Mutating a nanobody against methyltransferase H

The target is ribosomal RNA large subunit methyltransferase H from Chrysiogenaceae.

Target sequence: MKYRLLSTGKIRNKHIQALVADYEGRIHRMVPFESVEIADEKIQSGRPVAAIQKAEGERLLKKIPADACTVVLDEKGKQLSSVELANWIQGMESRYREMIFCIGGALGHGEEVKARADCLLSLSAMTMTHTMARLFAVEQLYRAFAIQKGLPYHNE

Starting nanobody, numbered sequentially rather than by an antibody scheme: QVQLVESGGGSVQAGGSLRLSCAASGYTPGLKLMGWFRQAPGKEREGVAALKTSTGSTYYADSVKGRFTVSLDNAKNTVYLQMNSLKPEDTALYYCAAGEMVPRLSTAPEQFDYWGQGTQVTVSA

Every structure and binding effect here comes from computer prediction, not laboratory measurement.

1. Is p.Pro103Thr, in the binder's CDR3, a predicted gain, loss or wash against the starting design? A gain. Proline and threonine both make a backbone hydrogen bond to Arg95 on a target helix, so the local contact does not explain it. Elsewhere, binder Ser54 picks up a hydrogen bond to target Asp118. Removing proline's rigid ring may let the nanobody settle differently. This variant becomes the baseline, the best design so far.

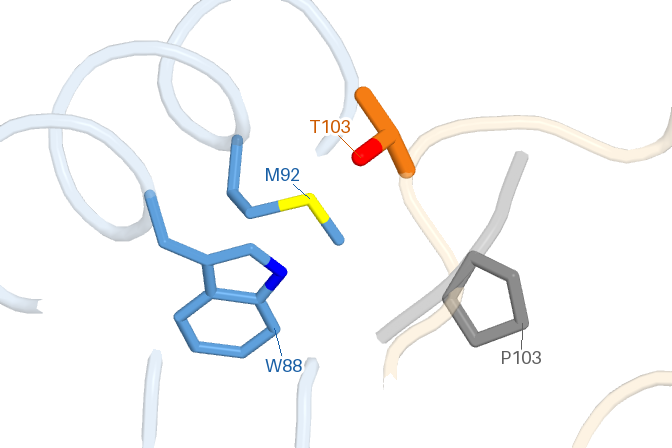
Here p.Pro103Thr appears near target Trp88 and Met92, with the old binder laid onto the new pose, the old side chain gray, the new one orange and target residues blue. The close-ups each come from a single predicted structure, whose polar contacts are dashed; the text follows the consensus of the predictions, so the two can differ.

2. Is p.Lys52Arg, in CDR2, tolerated without loss of predicted affinity? Yes, with affinity about unchanged. Lysine hydrogen-bonds to target Tyr96 and forms a salt bridge with target Asp118, while arginine keeps only the hydrogen bond. That salt bridge therefore seems dispensable, at least with another positive side chain in place. The baseline keeps Lys52.

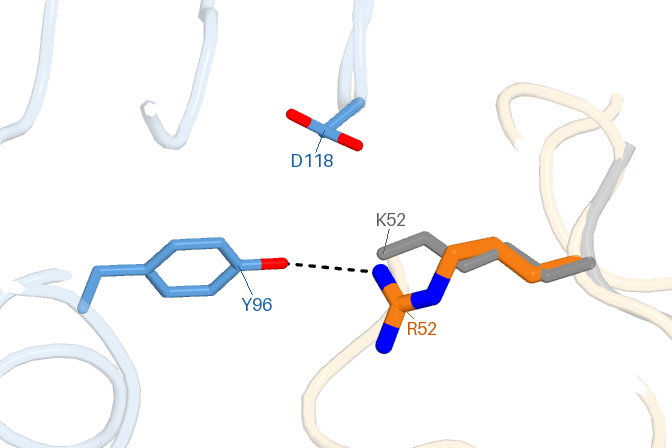
The mutation p.Lys52Arg is shown with target Tyr96 and Asp118.

3. Would you expect p.Gly30Pro, in CDR1, to make the binder stick better? No, predicted binding is far worse. Glycine only grazes Leu120 on a target strand, and with proline the complex cannot be modelled reliably. Proline restricts the backbone and removes its amide hydrogen, which may distort the loop carrying the binder's Tyr27 and Lys32. Gly30 stays.

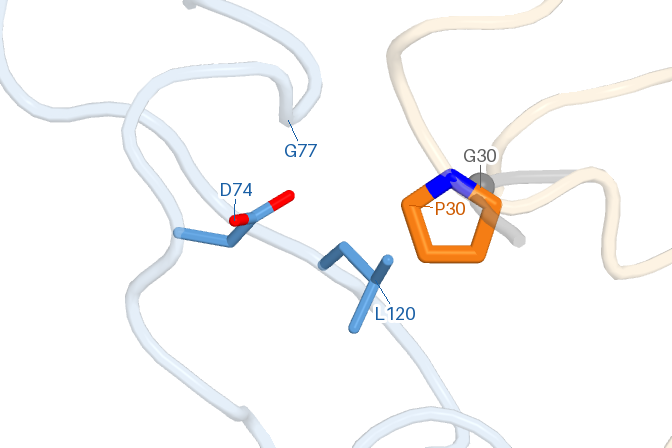
The p.Gly30Pro variant is laid onto the earlier design's pose, beside target Asp74, Gly77 and Leu120.

4. What verdict describes the predicted binding effect of p.Arg104Asp, in CDR3? Negligible. Arginine rests against target Arg95, bringing like charges together. Aspartate keeps the packing and makes a salt bridge instead. That looks attractive, but a charge pair must repay the cost of shedding water, which may cancel the benefit. The baseline is unchanged.

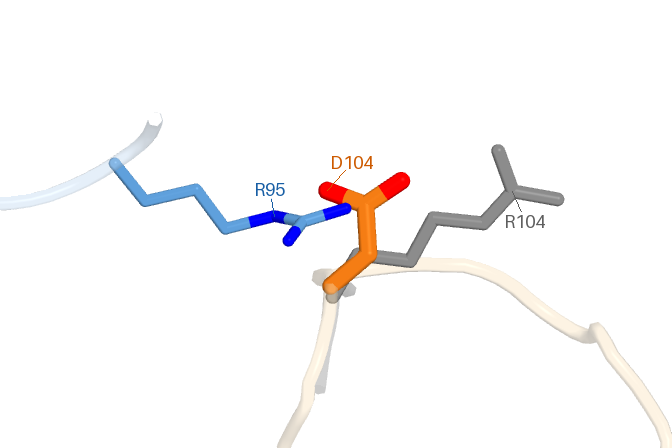
The mutation p.Arg104Asp is shown with target Arg95.

5. Take p.Tyr27Gly in CDR1 with p.Ser54Asn in CDR2: is the forecast gain, loss or wash? Loss. In the baseline, Tyr27 hydrogen-bonds to target Asp74 and Lys114 and lies against Lys76 and Leu120, while Ser54 bonds to target Asp118. The variant has no dependable placement on the target. Glycine cannot replace the ring or its hydroxyl, but this round cannot separate the two mutations. Both are dropped.

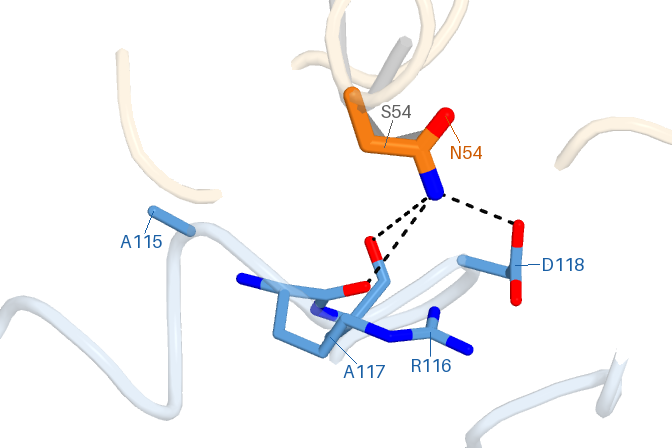
The p.Ser54Asn site is shown with target Ala115, Arg116, Ala117 and Asp118.

6. Can the same positions take p.Tyr27Val and p.Ser54Thr without losing predicted affinity? No, it falls sharply, and the docking becomes uncertain. Threonine retains a hydroxyl like the one serine offers target Asp118, whereas valine is short and has no polar group for target Asp74 or Lys114. Suspicion falls on the missing tyrosine, though the pairing prevents proof. Neither is kept.

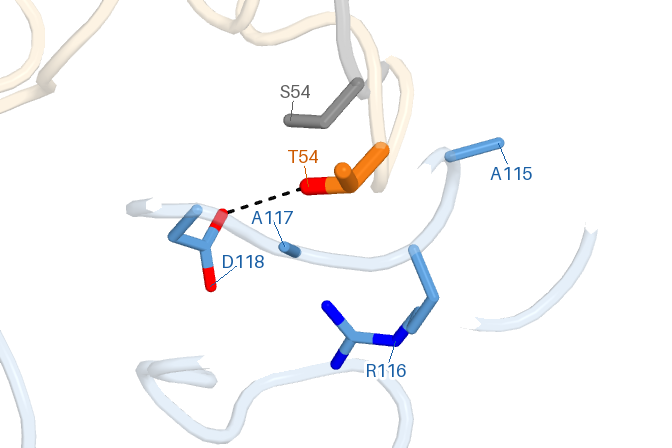
The p.Ser54Thr site is shown alongside target Ala115 through Asp118.

7. What is your view of p.Tyr27Glu with p.Met101Leu, in CDR3: should binding improve? No, it is predicted to be much worse, with no trustworthy binding geometry. Glutamate removes the aromatic ring and may bring negative charge near target Asp74. Met101 nestles against target Lys78, Trp88 and Cys119, where branched leucine might fit less easily than flexible methionine. Either could contribute, and the baseline stands.

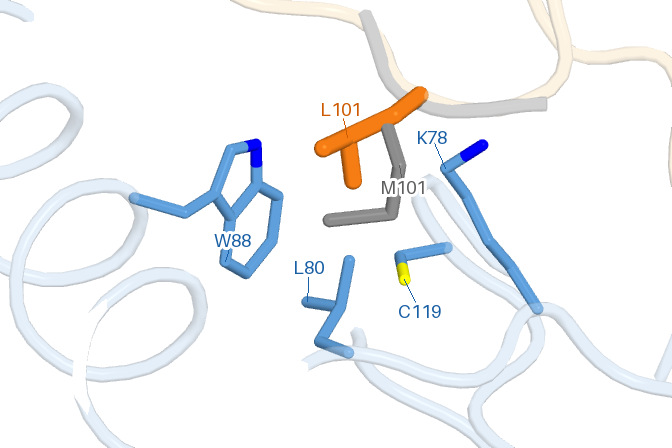
The p.Met101Leu site is shown with target Lys78, Leu80, Trp88 and Cys119.

8. What change in binding is computed for p.Pro109Glu with p.Phe112Tyr, both in CDR3? None, roughly. Neither position touches the target consistently before or after, so the added charge and hydroxyl have no evident partner there. Binder Arg104 stops packing against target Arg95 at little apparent cost. The pair is not carried forward.

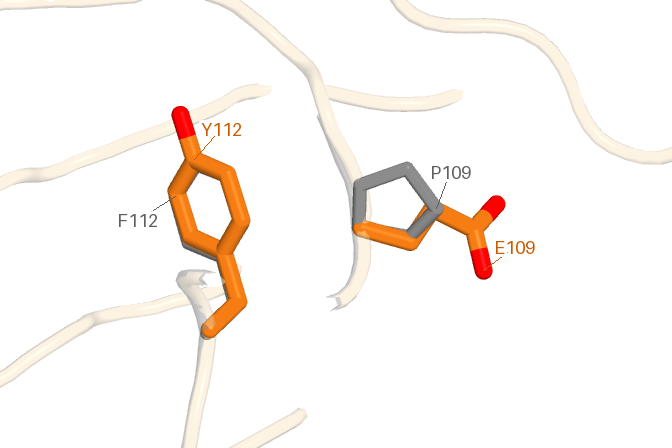
The mutations p.Pro109Glu and p.Phe112Tyr are shown, with no target residue close enough to draw.

9. A quick check on p.Tyr27Asn alone: gain, loss or wash in predicted binding? Loss, and this time attributable to position 27. No convincing complex emerges. Asparagine can form hydrogen bonds, but probably lacks the reach to link target Asp74 and Lys114 and the surface to cover Lys76 and Leu120. Tyr27 remains.

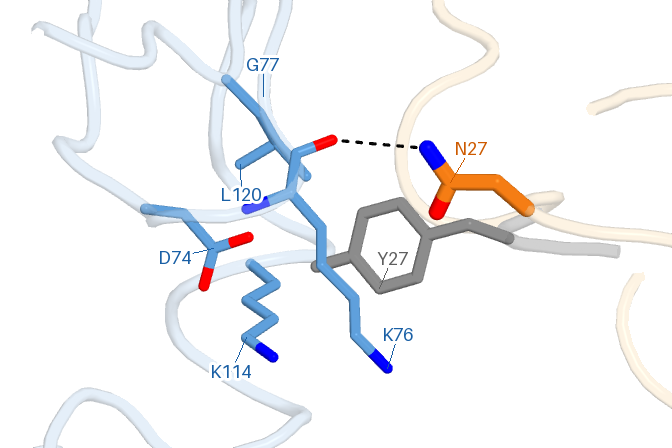
The p.Tyr27Asn site is shown with target Asp74, Lys76, Gly77, Lys114 and Leu120.

10. Does predicted affinity survive p.Tyr27Leu together with p.Glu100Pro, in CDR3? No, it drops steeply, and the binder's position is unresolved. Leucine offers hydrophobic bulk without tyrosine's hydrogen bonding. Glu100 packs against target Lys78, and proline there could both shorten that contact and bend the backbone next to binder Met101. Their shares are unknown, and both are discarded.

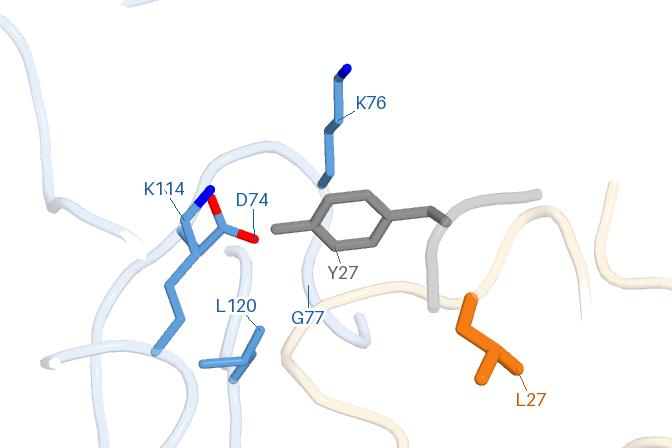
The variant carrying p.Tyr27Leu is laid onto the earlier design's pose, near target Asp74, Lys76, Lys114 and Leu120.

11. Do you think p.Lys32Arg in CDR1 and p.Asp113Ser in CDR3 tighten the modelled grip? No, they weaken it greatly, leaving no credible arrangement of the two proteins. Lys32 hydrogen-bonds to the backbone of target Lys114 and Ala117 and packs along Ala117 through Leu120. Arginine's broader tip may not fit that niche. Serine, meanwhile, cannot make Asp113's salt bridge with target Lys78. Either change might be responsible, and neither is adopted.

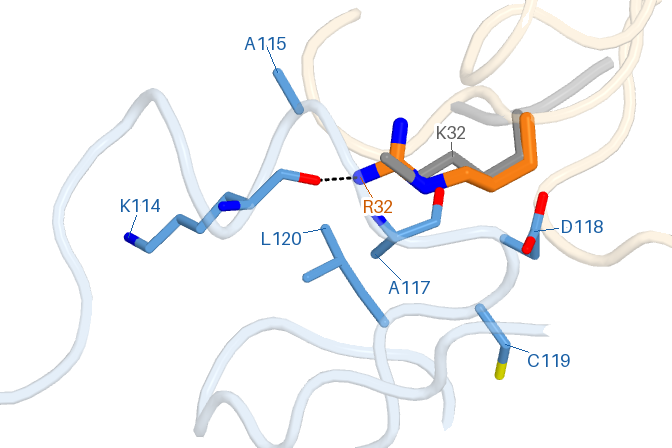
The p.Lys32Arg site is shown with target Lys114, Ala115 and Ala117 through Leu120.

12. How would you sum up the predicted effect of p.Ser54Tyr, in CDR2? Improvement. Serine's hydrogen bond to target Asp118 gives way to tyrosine packing against Ala115 and Arg116 on a target helix. A broad ring can cover alanine's methyl group and part of arginine's long side chain, apparently worth more than the small polar contact. Tyr54 joins the baseline.

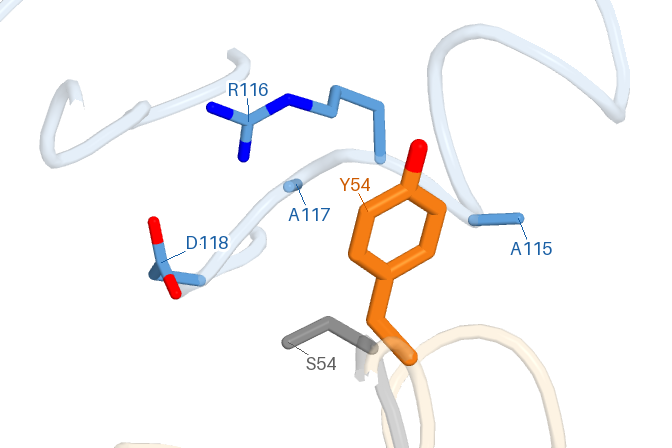
The mutation p.Ser54Tyr is shown with target Ala115, Arg116, Ala117 and Asp118.

13. Where does the prediction put p.Leu31Ile in CDR1 with p.Glu100Gln in CDR3: gain, loss or wash? Gain. Residue 31 has no lasting target contact in either form, and glutamine packs against target Lys78 as glutamate did, so a negative charge seems unnecessary there. Binder Tyr27 adds packing against target Asp74. A subtle loop adjustment is possible, but the contacts do not reveal which mutation helps. Both enter the baseline.

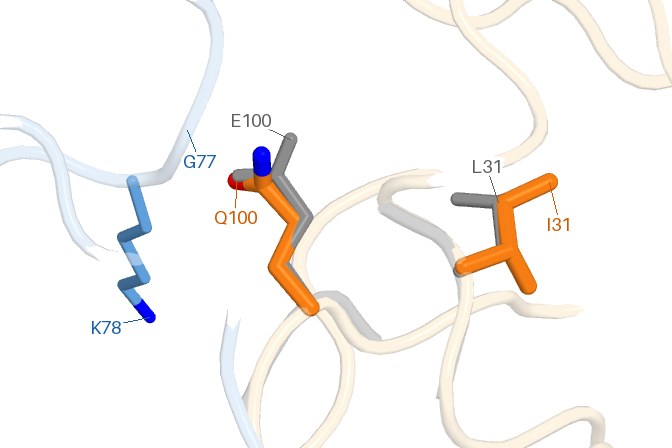
The mutations p.Glu100Gln and p.Leu31Ile are shown with target Gly77 and Lys78.

14. Are p.Gly30Val in CDR1 and p.Glu110Ser in CDR3 tolerated without a predicted loss? Yes, and computed affinity even improves. Where glycine merely brushed target Leu120, valine packs against both Leu120 and Gly77, although binder Tyr27 gives up its own Leu120 contact. Residue 110 makes no consistent target contact before or after. Valine plausibly fills a small hydrophobic gap without proline's backbone restriction, but it is not tested alone. Both are carried forward.

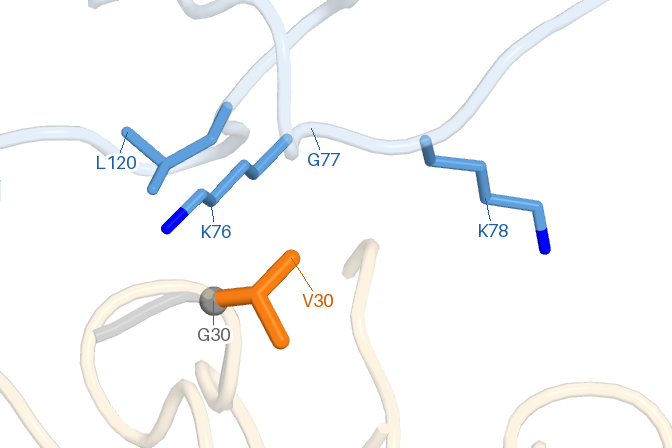
The mutation p.Gly30Val is shown with target Lys76, Gly77, Lys78 and Leu120.

15. Would you expect a firmer hold from p.Val102Ile, in CDR3? No, predicted binding stays about where it was. Valine lightly touches target Trp88, Met92 and Asp118. Isoleucine makes a backbone hydrogen bond to Trp88, while binder Arg104 comes close to the like charge of target Arg95. These effects may offset each other. The baseline keeps Val102.

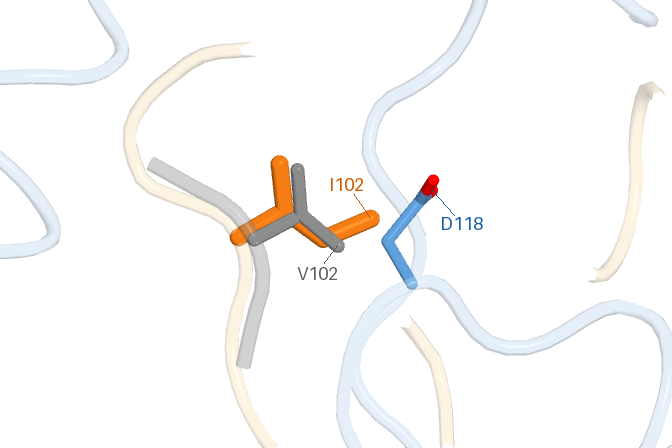
The mutation p.Val102Ile is shown with target Asp118.

16. Which verdict fits the computed binding effect of p.Tyr27Leu by itself? Decline, and a large one. Tyrosine now packs against target Asp74 and Lys76 and still hydrogen-bonds to Asp74 and Lys114. With leucine, no reliable complex is found. Hydrophobic bulk alone seems no more sufficient than asparagine's polarity, suggesting that the site needs both ring and hydroxyl. Tyr27 stays.

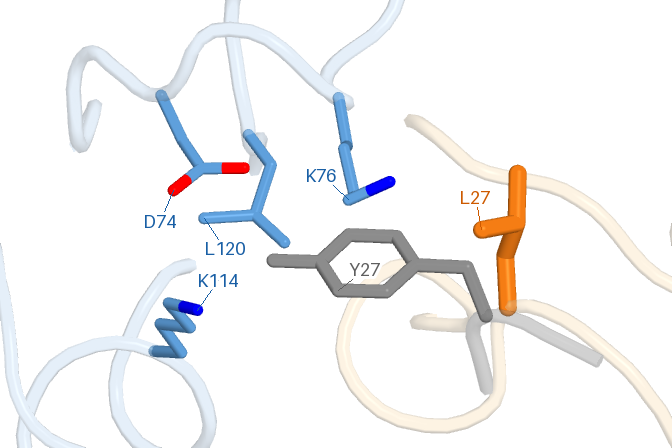
The p.Tyr27Leu site is shown with target Asp74, Lys76, Lys114 and Leu120.

17. Is p.Val30Trp in CDR1 with p.Lys52Tyr in CDR2 a predicted gain, loss or wash? A heavy loss, with the binding mode left uncertain. Tryptophan may overfill valine's space against target Gly77 and Leu120. Tyrosine replaces the lysine that engages target Tyr96 and Asp118 and, unlike arginine in round 2, removes the positive charge. The two effects cannot be separated, and the baseline holds.

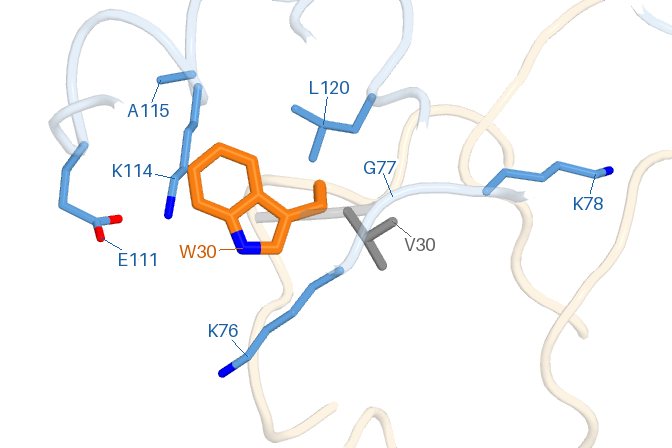
The p.Val30Trp site is shown with target Lys76, Gly77, Lys78, Glu111, Lys114, Ala115 and Leu120.

The best design overall comes from round 14 and carries p.Gly30Val, p.Leu31Ile, p.Ser54Tyr, p.Glu100Gln, p.Pro103Thr and p.Glu110Ser. It is predicted to bind far better than the start, with a confidently modelled interface.

Final sequence: QVQLVESGGGSVQAGGSLRLSCAASGYTPVIKLMGWFRQAPGKEREGVAALKTYTGSTYYADSVKGRFTVSLDNAKNTVYLQMNSLKPEDTALYYCAAGQMVTRLSTAPSQFDYWGQGTQVTVSA

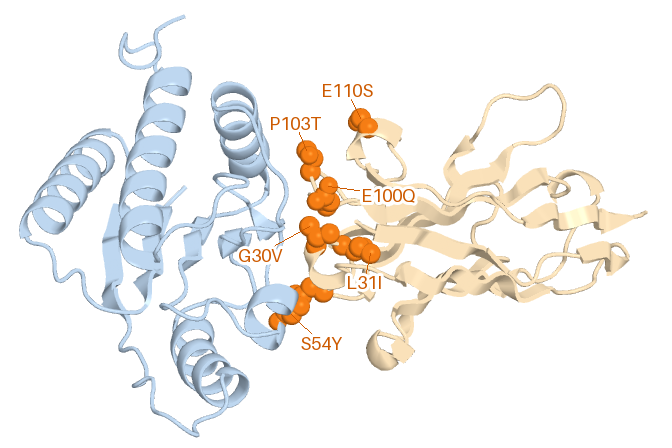
The whole final complex is shown with the target pale blue, the binder pale orange and side chains that differ from the start as orange spheres.

So what does this target want? The predictions most clearly favor tyrosine at binder position 27, linking target Asp74 and Lys114 while resting on Lys76. They also favor an aromatic ring at 54 against target Ala115 and Arg116, and threonine over proline at 103, whose backbone bonds to target Arg95. Lysine or arginine serves at 52, beside target Tyr96.

With evidence only from paired mutations, they favor a compact hydrophobic residue at 30 against target Gly77 and Leu120, and accept neutral glutamine at 100 against target Lys78. On the same footing, they support keeping Lys32 at the target backbone of Lys114 and Ala117, flexible Met101 against target Lys78, Leu80, Trp88 and Cys119, and acidic Asp113 opposite target Lys78.

They argue against replacing Tyr27, against proline at 30 and, less certainly, against great bulk there. Reversing the charge at 104, enlarging 102 or altering the noncontacting positions 109 and 112 brings no predicted benefit.